Biochemist: The target is a TfoX/Sxy family protein from Pseudomonadota, or possibly one domain of it.

Target sequence: MANSLAGEVAYTLRGLGDVEVRRFFAGSSLRLGGVQFAFVMKGVLYLRVNDLTRGKFEDAGCKPFSYAGGDRKMTVASYYEAPADVMEDPSMLRRWVRDAHRAAIQAKSAGRRGWQRRAKRT

Starting 64-residue minibinder: MKELFEILKEDKEFREQYNELAEAFAESNGLEYPIFEGIIFFLDPEHFKVFEEFVKEQYKLLQQ

Co-folded model of the target and the binder:
């Protein structure tokens, strides 16, 4: 897809189900089953990670999403750059996206359980 | 931060984007992130200040 990276990725992933592209700040969100598993900012695809998957991104030399404020760089270690060889291989991309989607579902479930427990603990 | 908080209260779609990234950032940095009126905040004021600056910059880009 010449218009956007997010559109091209969504097309590659169409066999996984209903992959949607939505706005995400000045970039695009990729969602599967209503759950964001990735986003694109400044032409880079970032995939959701958890503690089980982060290592393979780091082993590939990928960096987490970050933003700057003043002299400080803030890291969002829940999202990492997709490796170039993964981006070039549709089969690999689909596998890595399944891992990202699972990580995103886990994070969403943990968040709900977290605020439910927090309300009980007061 | 009257301007950002008011935007987040009025714009549900932007609030959802904000909360998605706020949760991901806070979780990955071990920050406490209470919710007030459906909006995530960080108890650590320095991290929150920098996050707000990023979000405000992104919002300005959306208005162009």
């Amino acid at each position: 897809m010449a218009n956007s990276l997010a559109g091209e990725v969504a097309y590659t992933l169409r066999g996984l189900g209903d992959v949607e592209v939505r706005r995400f700040f000045a970039g695009s969100s990729l969602r599967l089953g209503g759950v964001q598993f990735a986003f694109v900012m400044k032409g880079v695809l970032y995939l959701r990670v958890n503690d089980l998957t982060r290592g393979k991104f780091e082993d590939a030399g990928c960096k987490p999403f970050s933003y700057a404020g003043g002299d400080r760089k803030m890291t969002v270690a829940s999202y990492y750059e997709a490796p170039a060889d993964v981006m070039e291989d549709p089969s690999m991309l689909r596998r890595w996206v399944r891992d990202a989607h699972r990580a995103a579902i886990q994070a969403k479930s943990a968040g709900r359980r977290g605020w439910q427990r927090r309300a009980k603990r007061t | 931060m009257k301007e950002l908080f008011e935007i987040l209260k009025e714009d549900k779609e932007f609030r959802e984007q904000y909360n998605e990234l706020a949760e991901a950032f806070a979780e990955s940095n071990g920050l406490e992130y209470p919710i007030f009126e459906g909006i995530i905040f960080f108890l650590d004021p320095e991290h929150f200040k920098v996050f707000e600056e990023f979000v405000k910059e992104q919002y300005k880009l959306l208005q162009q």

Where does the binder sit?

Structural biologist: Its second and third helices cover target strands and loops around Phe24, Phe25, Tyr67 and the stretch from Arg72 to Tyr79. Every structure and binding outcome here is predicted, not measured.

Biochemist: Each variant is compared with the incumbent, the best design so far. Do glutamate 13 to lysine, leucine 21 to asparagine, alanine 24 to valine and phenylalanine 51 to tyrosine make the binder less sticky?

Structural biologist: Yes, predicted far less sticky. The pose shifts, Asn21 loses target Val76, and Val24 lacks the backbone hydrogen bond to target Ser78. A polar residue probably suits that greasy patch poorly, but no swap is isolated.

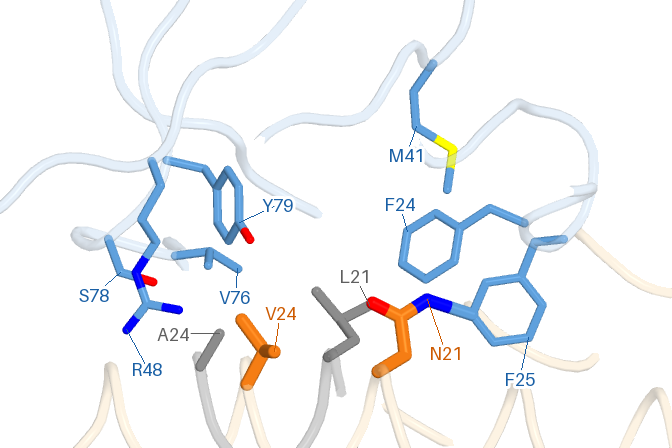
Leucine 21 to asparagine and alanine 24 to valine (old gray, new orange), with target Phe24, Val76 and Ser78 in blue. Each close-up shows one of several predicted models, with close polar atoms joined by dashes; some don't hold up in repeat predictions, and the text doesn't count them.

Biochemist: Is glutamine 58 to valine the better binder?

Structural biologist: No, predicted comparable. Valine still touches target Phe25, and the lost hydrogen bond to target Ala26's backbone seems dispensable.

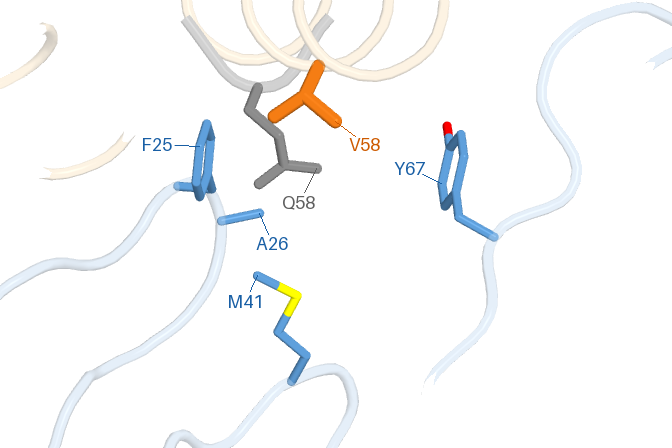
Glutamine 58 to valine, with target Phe25 and Ala26.

Biochemist: Does the binder's phenylalanine 25 to isoleucine improve binding?

Structural biologist: Yes, predicted binding improves, making this the incumbent. Ile25 keeps target Tyr67 and Val76 but releases Met74 and Thr75, while binder Glu53 reaches target Gly69 and Gly70. The smaller hydrophobe may let the helices settle better.

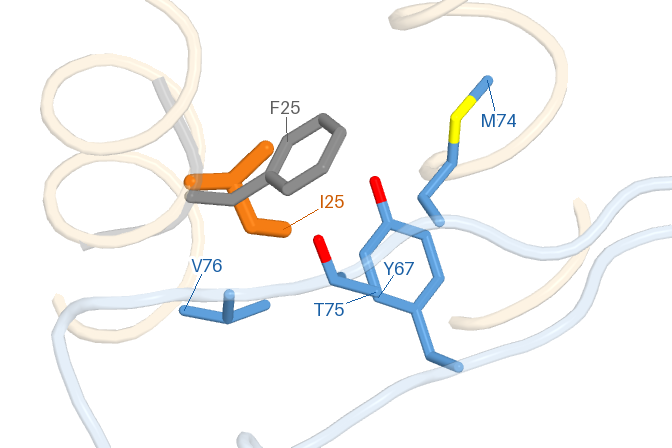
Phenylalanine 25 to isoleucine, with target Tyr67, Met74 and Val76.

Biochemist: Does phenylalanine 54 to alanine bind less well?

Structural biologist: Yes, less well in the prediction. Alanine retains target Tyr67 but loses Met41, suggesting the ring fills space that a methyl cannot.

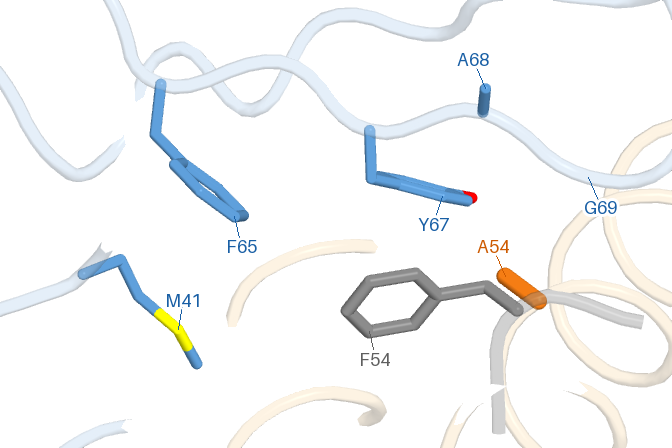
Phenylalanine 54 to alanine, with target Met41 and Tyr67.

Biochemist: What is expected from phenylalanine 14 to methionine, isoleucine 25 to methionine, proline 34 to glutamine and phenylalanine 54 to leucine?

Structural biologist: They are expected to diminish binding greatly. The binder shifts, with Met25 trading target Tyr67 for Met74, and Leu54 trading target Met41 for Phe65. Both remain hydrophobic, so shape may matter, though blame cannot be apportioned.

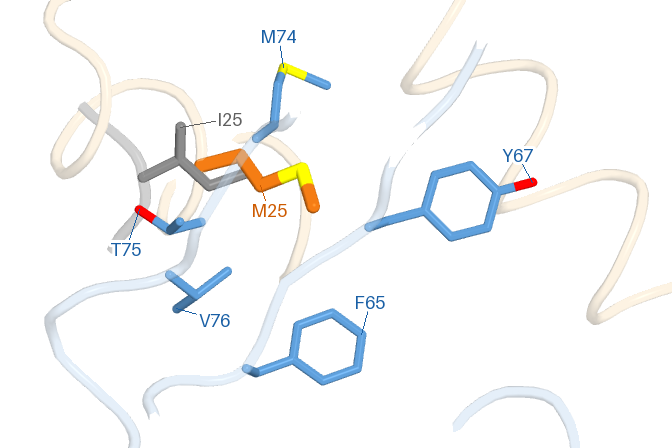
Isoleucine 25 to methionine, with target Tyr67, Met74 and Val76.

Biochemist: Weaker or stronger: glutamine 17 to tyrosine, tyrosine 33 to tryptophan, glutamate 53 to arginine and glutamine 58 to glutamate?

Structural biologist: Predicted weaker. Tyr17 and Arg53 keep their neighbours but lose hydrogen bonds to the target backbone at Phe25 and Gly70, respectively. Either loss could contribute.

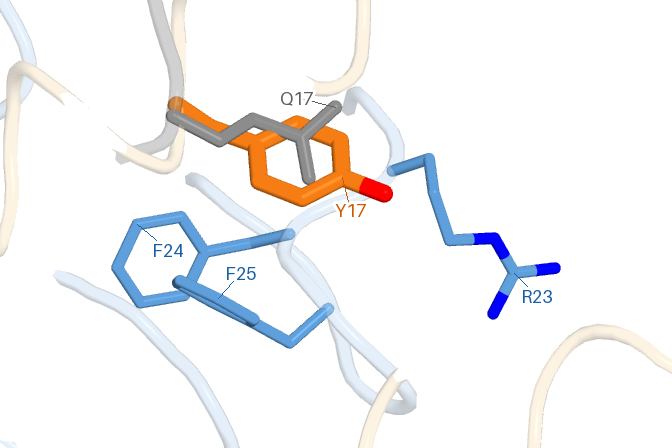
Glutamine 17 to tyrosine, with target Arg23, Phe24 and Phe25.

Biochemist: Is the binder less sticky with phenylalanine 14 to tryptophan?

Structural biologist: No, equally sticky as modelled. Either ring rests against target Phe25, and the extra bulk apparently adds little.

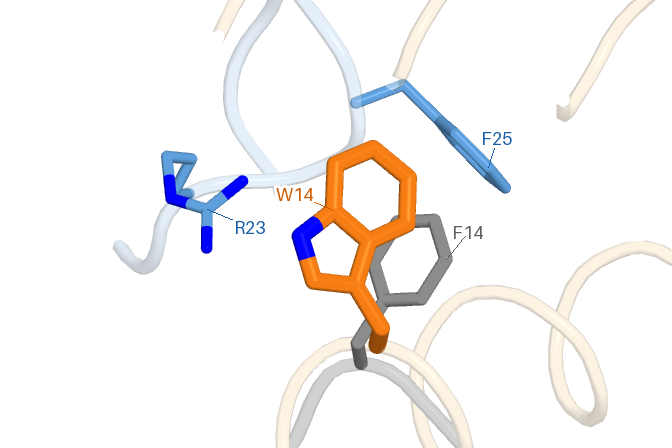
Phenylalanine 14 to tryptophan, with target Arg23 and Phe25.

Biochemist: Does leucine 62 to isoleucine give a better binder?

Structural biologist: Yes, predicted better, and it is carried forward. Ile62 stays on target Phe25 and gives up Arg23. With nothing gained, the contacts don't explain the improvement.

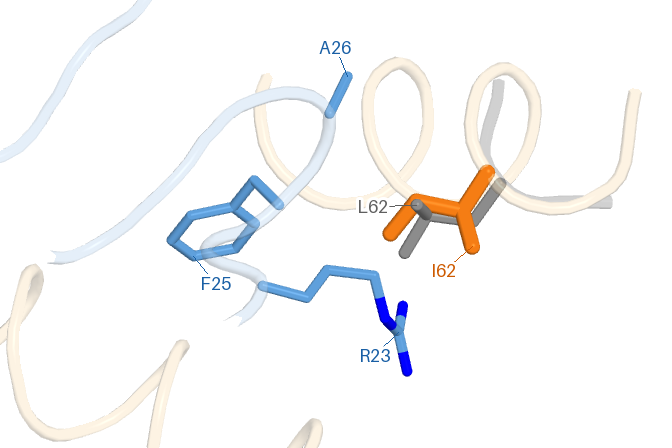
Leucine 62 to isoleucine, with target Arg23 and Phe25.

Biochemist: Is binding improved by valine 55 to alanine?

Structural biologist: No, computed binding is on a par. Ala55 loses steady contact with target Phe25, but binder Phe54 now reaches that ring, perhaps compensating.

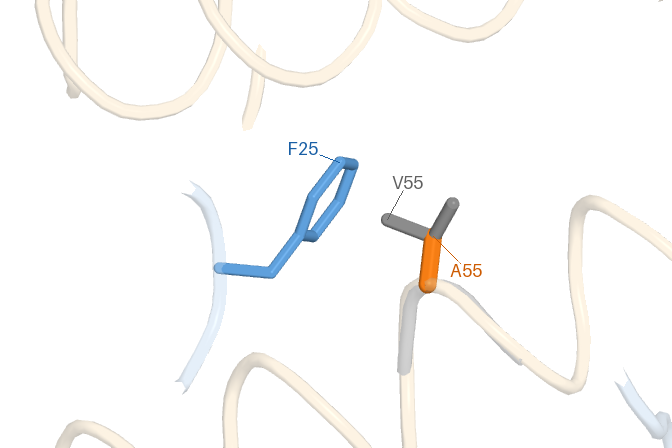
Valine 55 to alanine, with target Phe25.

Biochemist: Does leucine 61 to isoleucine bind less well than the incumbent?

Structural biologist: No, just as well by prediction. Both isomers offer target Ala26 a similar nonpolar contact.

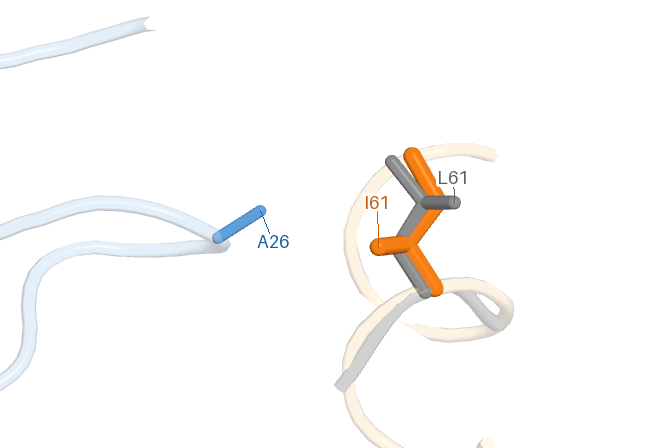
Leucine 61 to isoleucine, with target Ala26.

Biochemist: What effect do glutamate 20 to leucine, alanine 24 to arginine, glutamate 46 to tryptophan and glutamine 58 to isoleucine have?

Structural biologist: A large drop in binding is expected. The binder cannot be placed reliably, so its new contacts are unknown. Removing salt bridges to target Lys108 and Arg72, or crowding target Tyr79 with arginine, might be responsible.

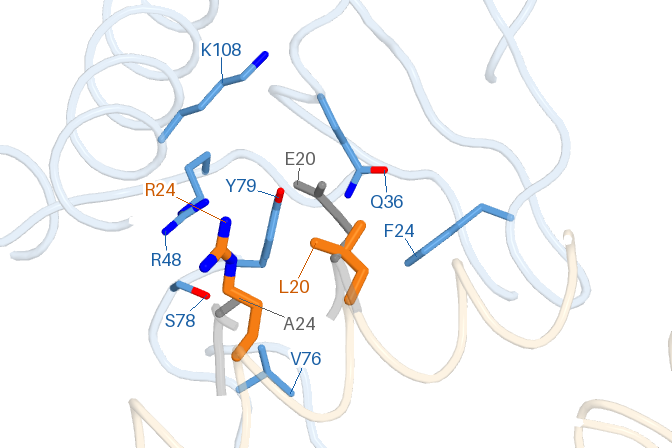
Glutamate 20 to leucine and alanine 24 to arginine, with target Gln36, Tyr79 and Lys108.

Biochemist: Weaker or stronger: isoleucine 35 to threonine?

Structural biologist: Weaker, as computed. Neither residue at this loop position contacts the target consistently, so the interface offers no explanation.

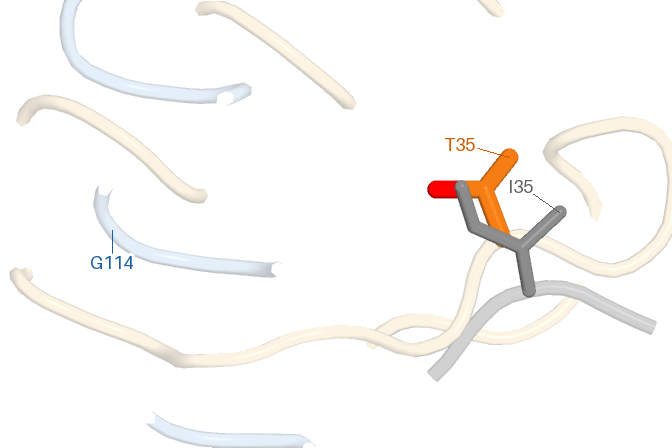
Isoleucine 35 to threonine, with target Gly114.

Biochemist: Does alanine 24 to leucine reduce stickiness?

Structural biologist: Yes, it is predicted less sticky. Leu24 keeps target Tyr79 but loses the backbone hydrogen bond to Ser78, and binder Glu20 leaves target Phe24, Gln36 and Lys108 for Arg31. The earlier valine variant also lacks that bond, suggesting room for only a small side chain.

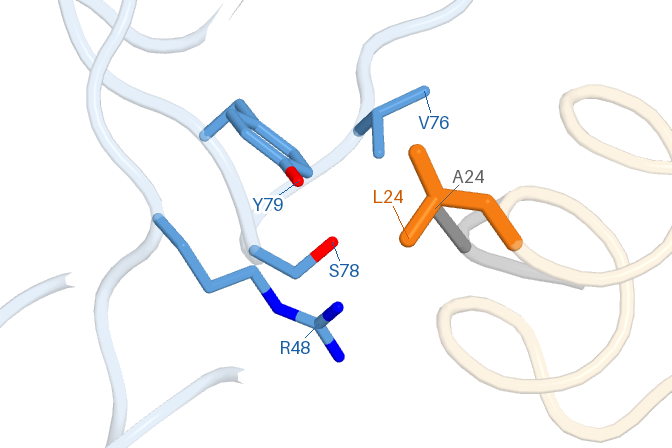
Alanine 24 to leucine, with target Ser78 and Tyr79.

Biochemist: Is the binder better with glutamate 13 to aspartate, glutamate 20 to leucine, leucine 21 to histidine and isoleucine 25 to tryptophan?

Structural biologist: No, predicted far worse. Leu20 cannot form the salt bridge to target Lys108, His21 leaves target Phe24 and hydrogen-bonds to Tyr67, and Trp25 trades target Tyr67 for Met74. Added polarity and bulk may together disturb the hydrophobic centre.

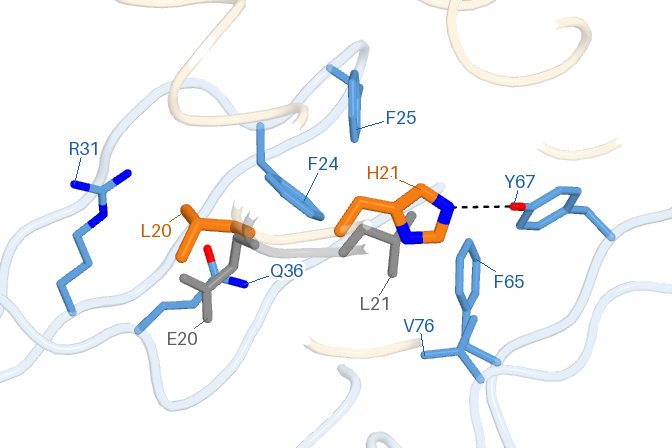
Leucine 21 to histidine and glutamate 20 to leucine, with target Phe24, Gln36 and Tyr67.

Biochemist: Does proline 34 to valine improve on the incumbent?

Structural biologist: No, predicted binding is level. The loop proline only grazes target Trp115, so losing that contact presumably costs little.

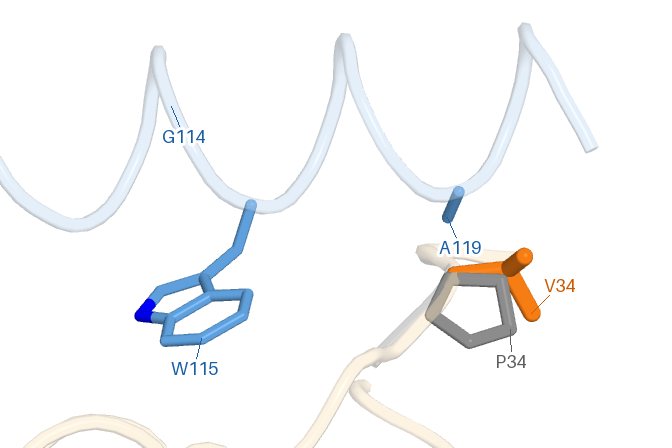
Proline 34 to valine, with target Trp115.

Biochemist: With tyrosine 18 to phenylalanine, glutamate 27 to aspartate, valine 50 to methionine and phenylalanine 51 to leucine, does it bind less well?

Structural biologist: No, it is predicted to bind better, and all four enter the incumbent. Met50 adds target Gly69 and Lys73, and its backbone hydrogen-bonds to target Tyr67. Asp27 keeps the salt bridge to target Arg48 and adds Ser78. Phe18 still only brushes target Phe25, while Leu51 nearly leaves target Tyr67. Methionine's reach may help, but the credit belongs to the set.

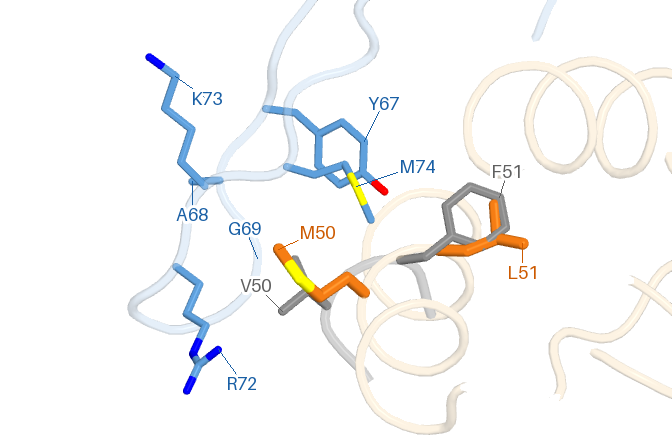
Valine 50 to methionine and phenylalanine 51 to leucine, with target Tyr67, Gly69 and Lys73.

Biochemist: What is the expected effect of asparagine 29 to histidine?

Structural biologist: Essentially none is expected. Asparagine skims target Met74 and Thr75, whereas histidine leans on the first and hydrogen-bonds to the second's backbone, without evident benefit.

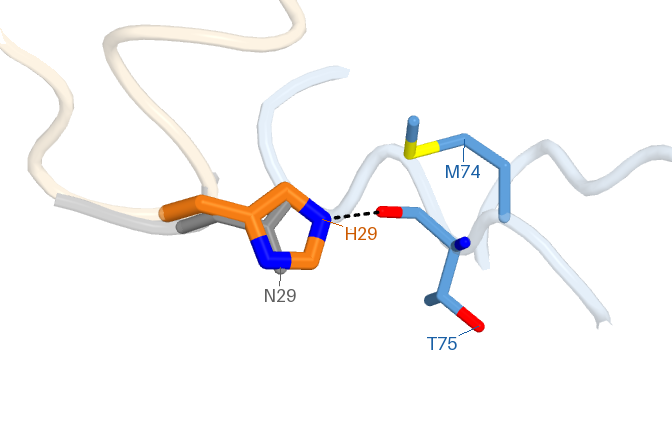
Asparagine 29 to histidine, with target Met74 and Thr75.

Biochemist: Weaker or stronger: phenylalanine 18 to isoleucine, isoleucine 25 to threonine, tyrosine 33 to glutamate and glutamate 53 to isoleucine?

Structural biologist: Predicted much weaker. Thr25 hydrogen-bonds to target Tyr67 but loses Val76, and binder Met50 loses its backbone bond. Those losses may outweigh the packing of Ile18, Glu33 and Ile53 against target Phe25, Trp115 and Gly69, respectively.

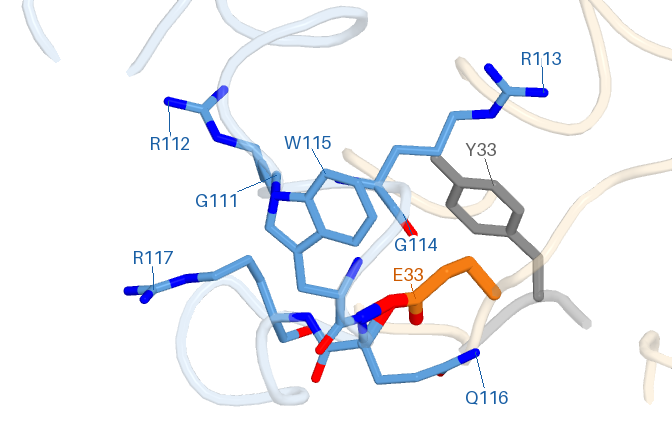
Tyrosine 33 to glutamate, with target Gly111 and Trp115.

Biochemist: Is it less sticky with phenylalanine 18 to asparagine, serine 28 to asparagine, tyrosine 33 to phenylalanine and glutamine 58 to glutamate?

Structural biologist: Yes, far less sticky in the model. Asn28 loses serine's hydrogen bonds to the target backbone at Thr75 and Ala77, a plausible but unisolated cause. Asn18 and Glu58 keep their contacts, and Phe33 meets target Trp115.

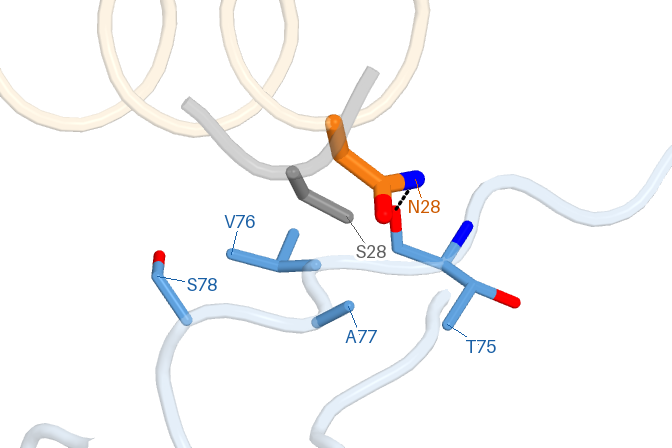
Serine 28 to asparagine, with target Thr75, Val76 and Ala77.

Biochemist: Which design is best overall?

Structural biologist: The one carrying Phe18, Ile25, Asp27, Met50, Leu51 and Ile62. It is predicted to bind far better than the start, with a confidently modelled interface.

Final sequence: MKELFEILKEDKEFREQFNELAEAIADSNGLEYPIFEGIIFFLDPEHFKMLEEFVKEQYKLIQQ

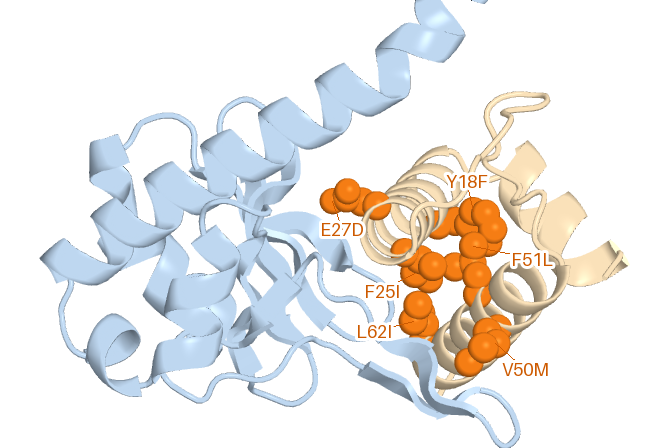
The final complex, target pale blue and binder pale orange, with changed side chains as orange spheres.

Biochemist: So what does this target want from a binder?

Structural biologist: The predictions favor two well-fitted hydrophobic patches. Binder Phe14, Leu21 and Ile62 gather around target Phe25. Around target Tyr67 and Met74, they favor compact Ile25, bulky Phe54 and, within its set of swaps, long Met50.

Polar anchors frame those patches: binder Gln17 and Ser28 hydrogen-bond to the target backbone, small Ala24 sits against target Ser78, and acidic binder residues 23, 27 and 46 pair with target Arg48 and Arg72. Binder positions 14, 29, 34, 55, 58 and 61 each tolerate the single swap tried.

The predictions argue against enlarging binder Ala24, cutting Phe54 to alanine or replacing loop Ile35 with threonine. Less certainly, since the evidence comes from combined swaps, they disfavor polar residues at binder positions 21 and 25, and giving up the hydrogen bonds of Gln17 and Ser28.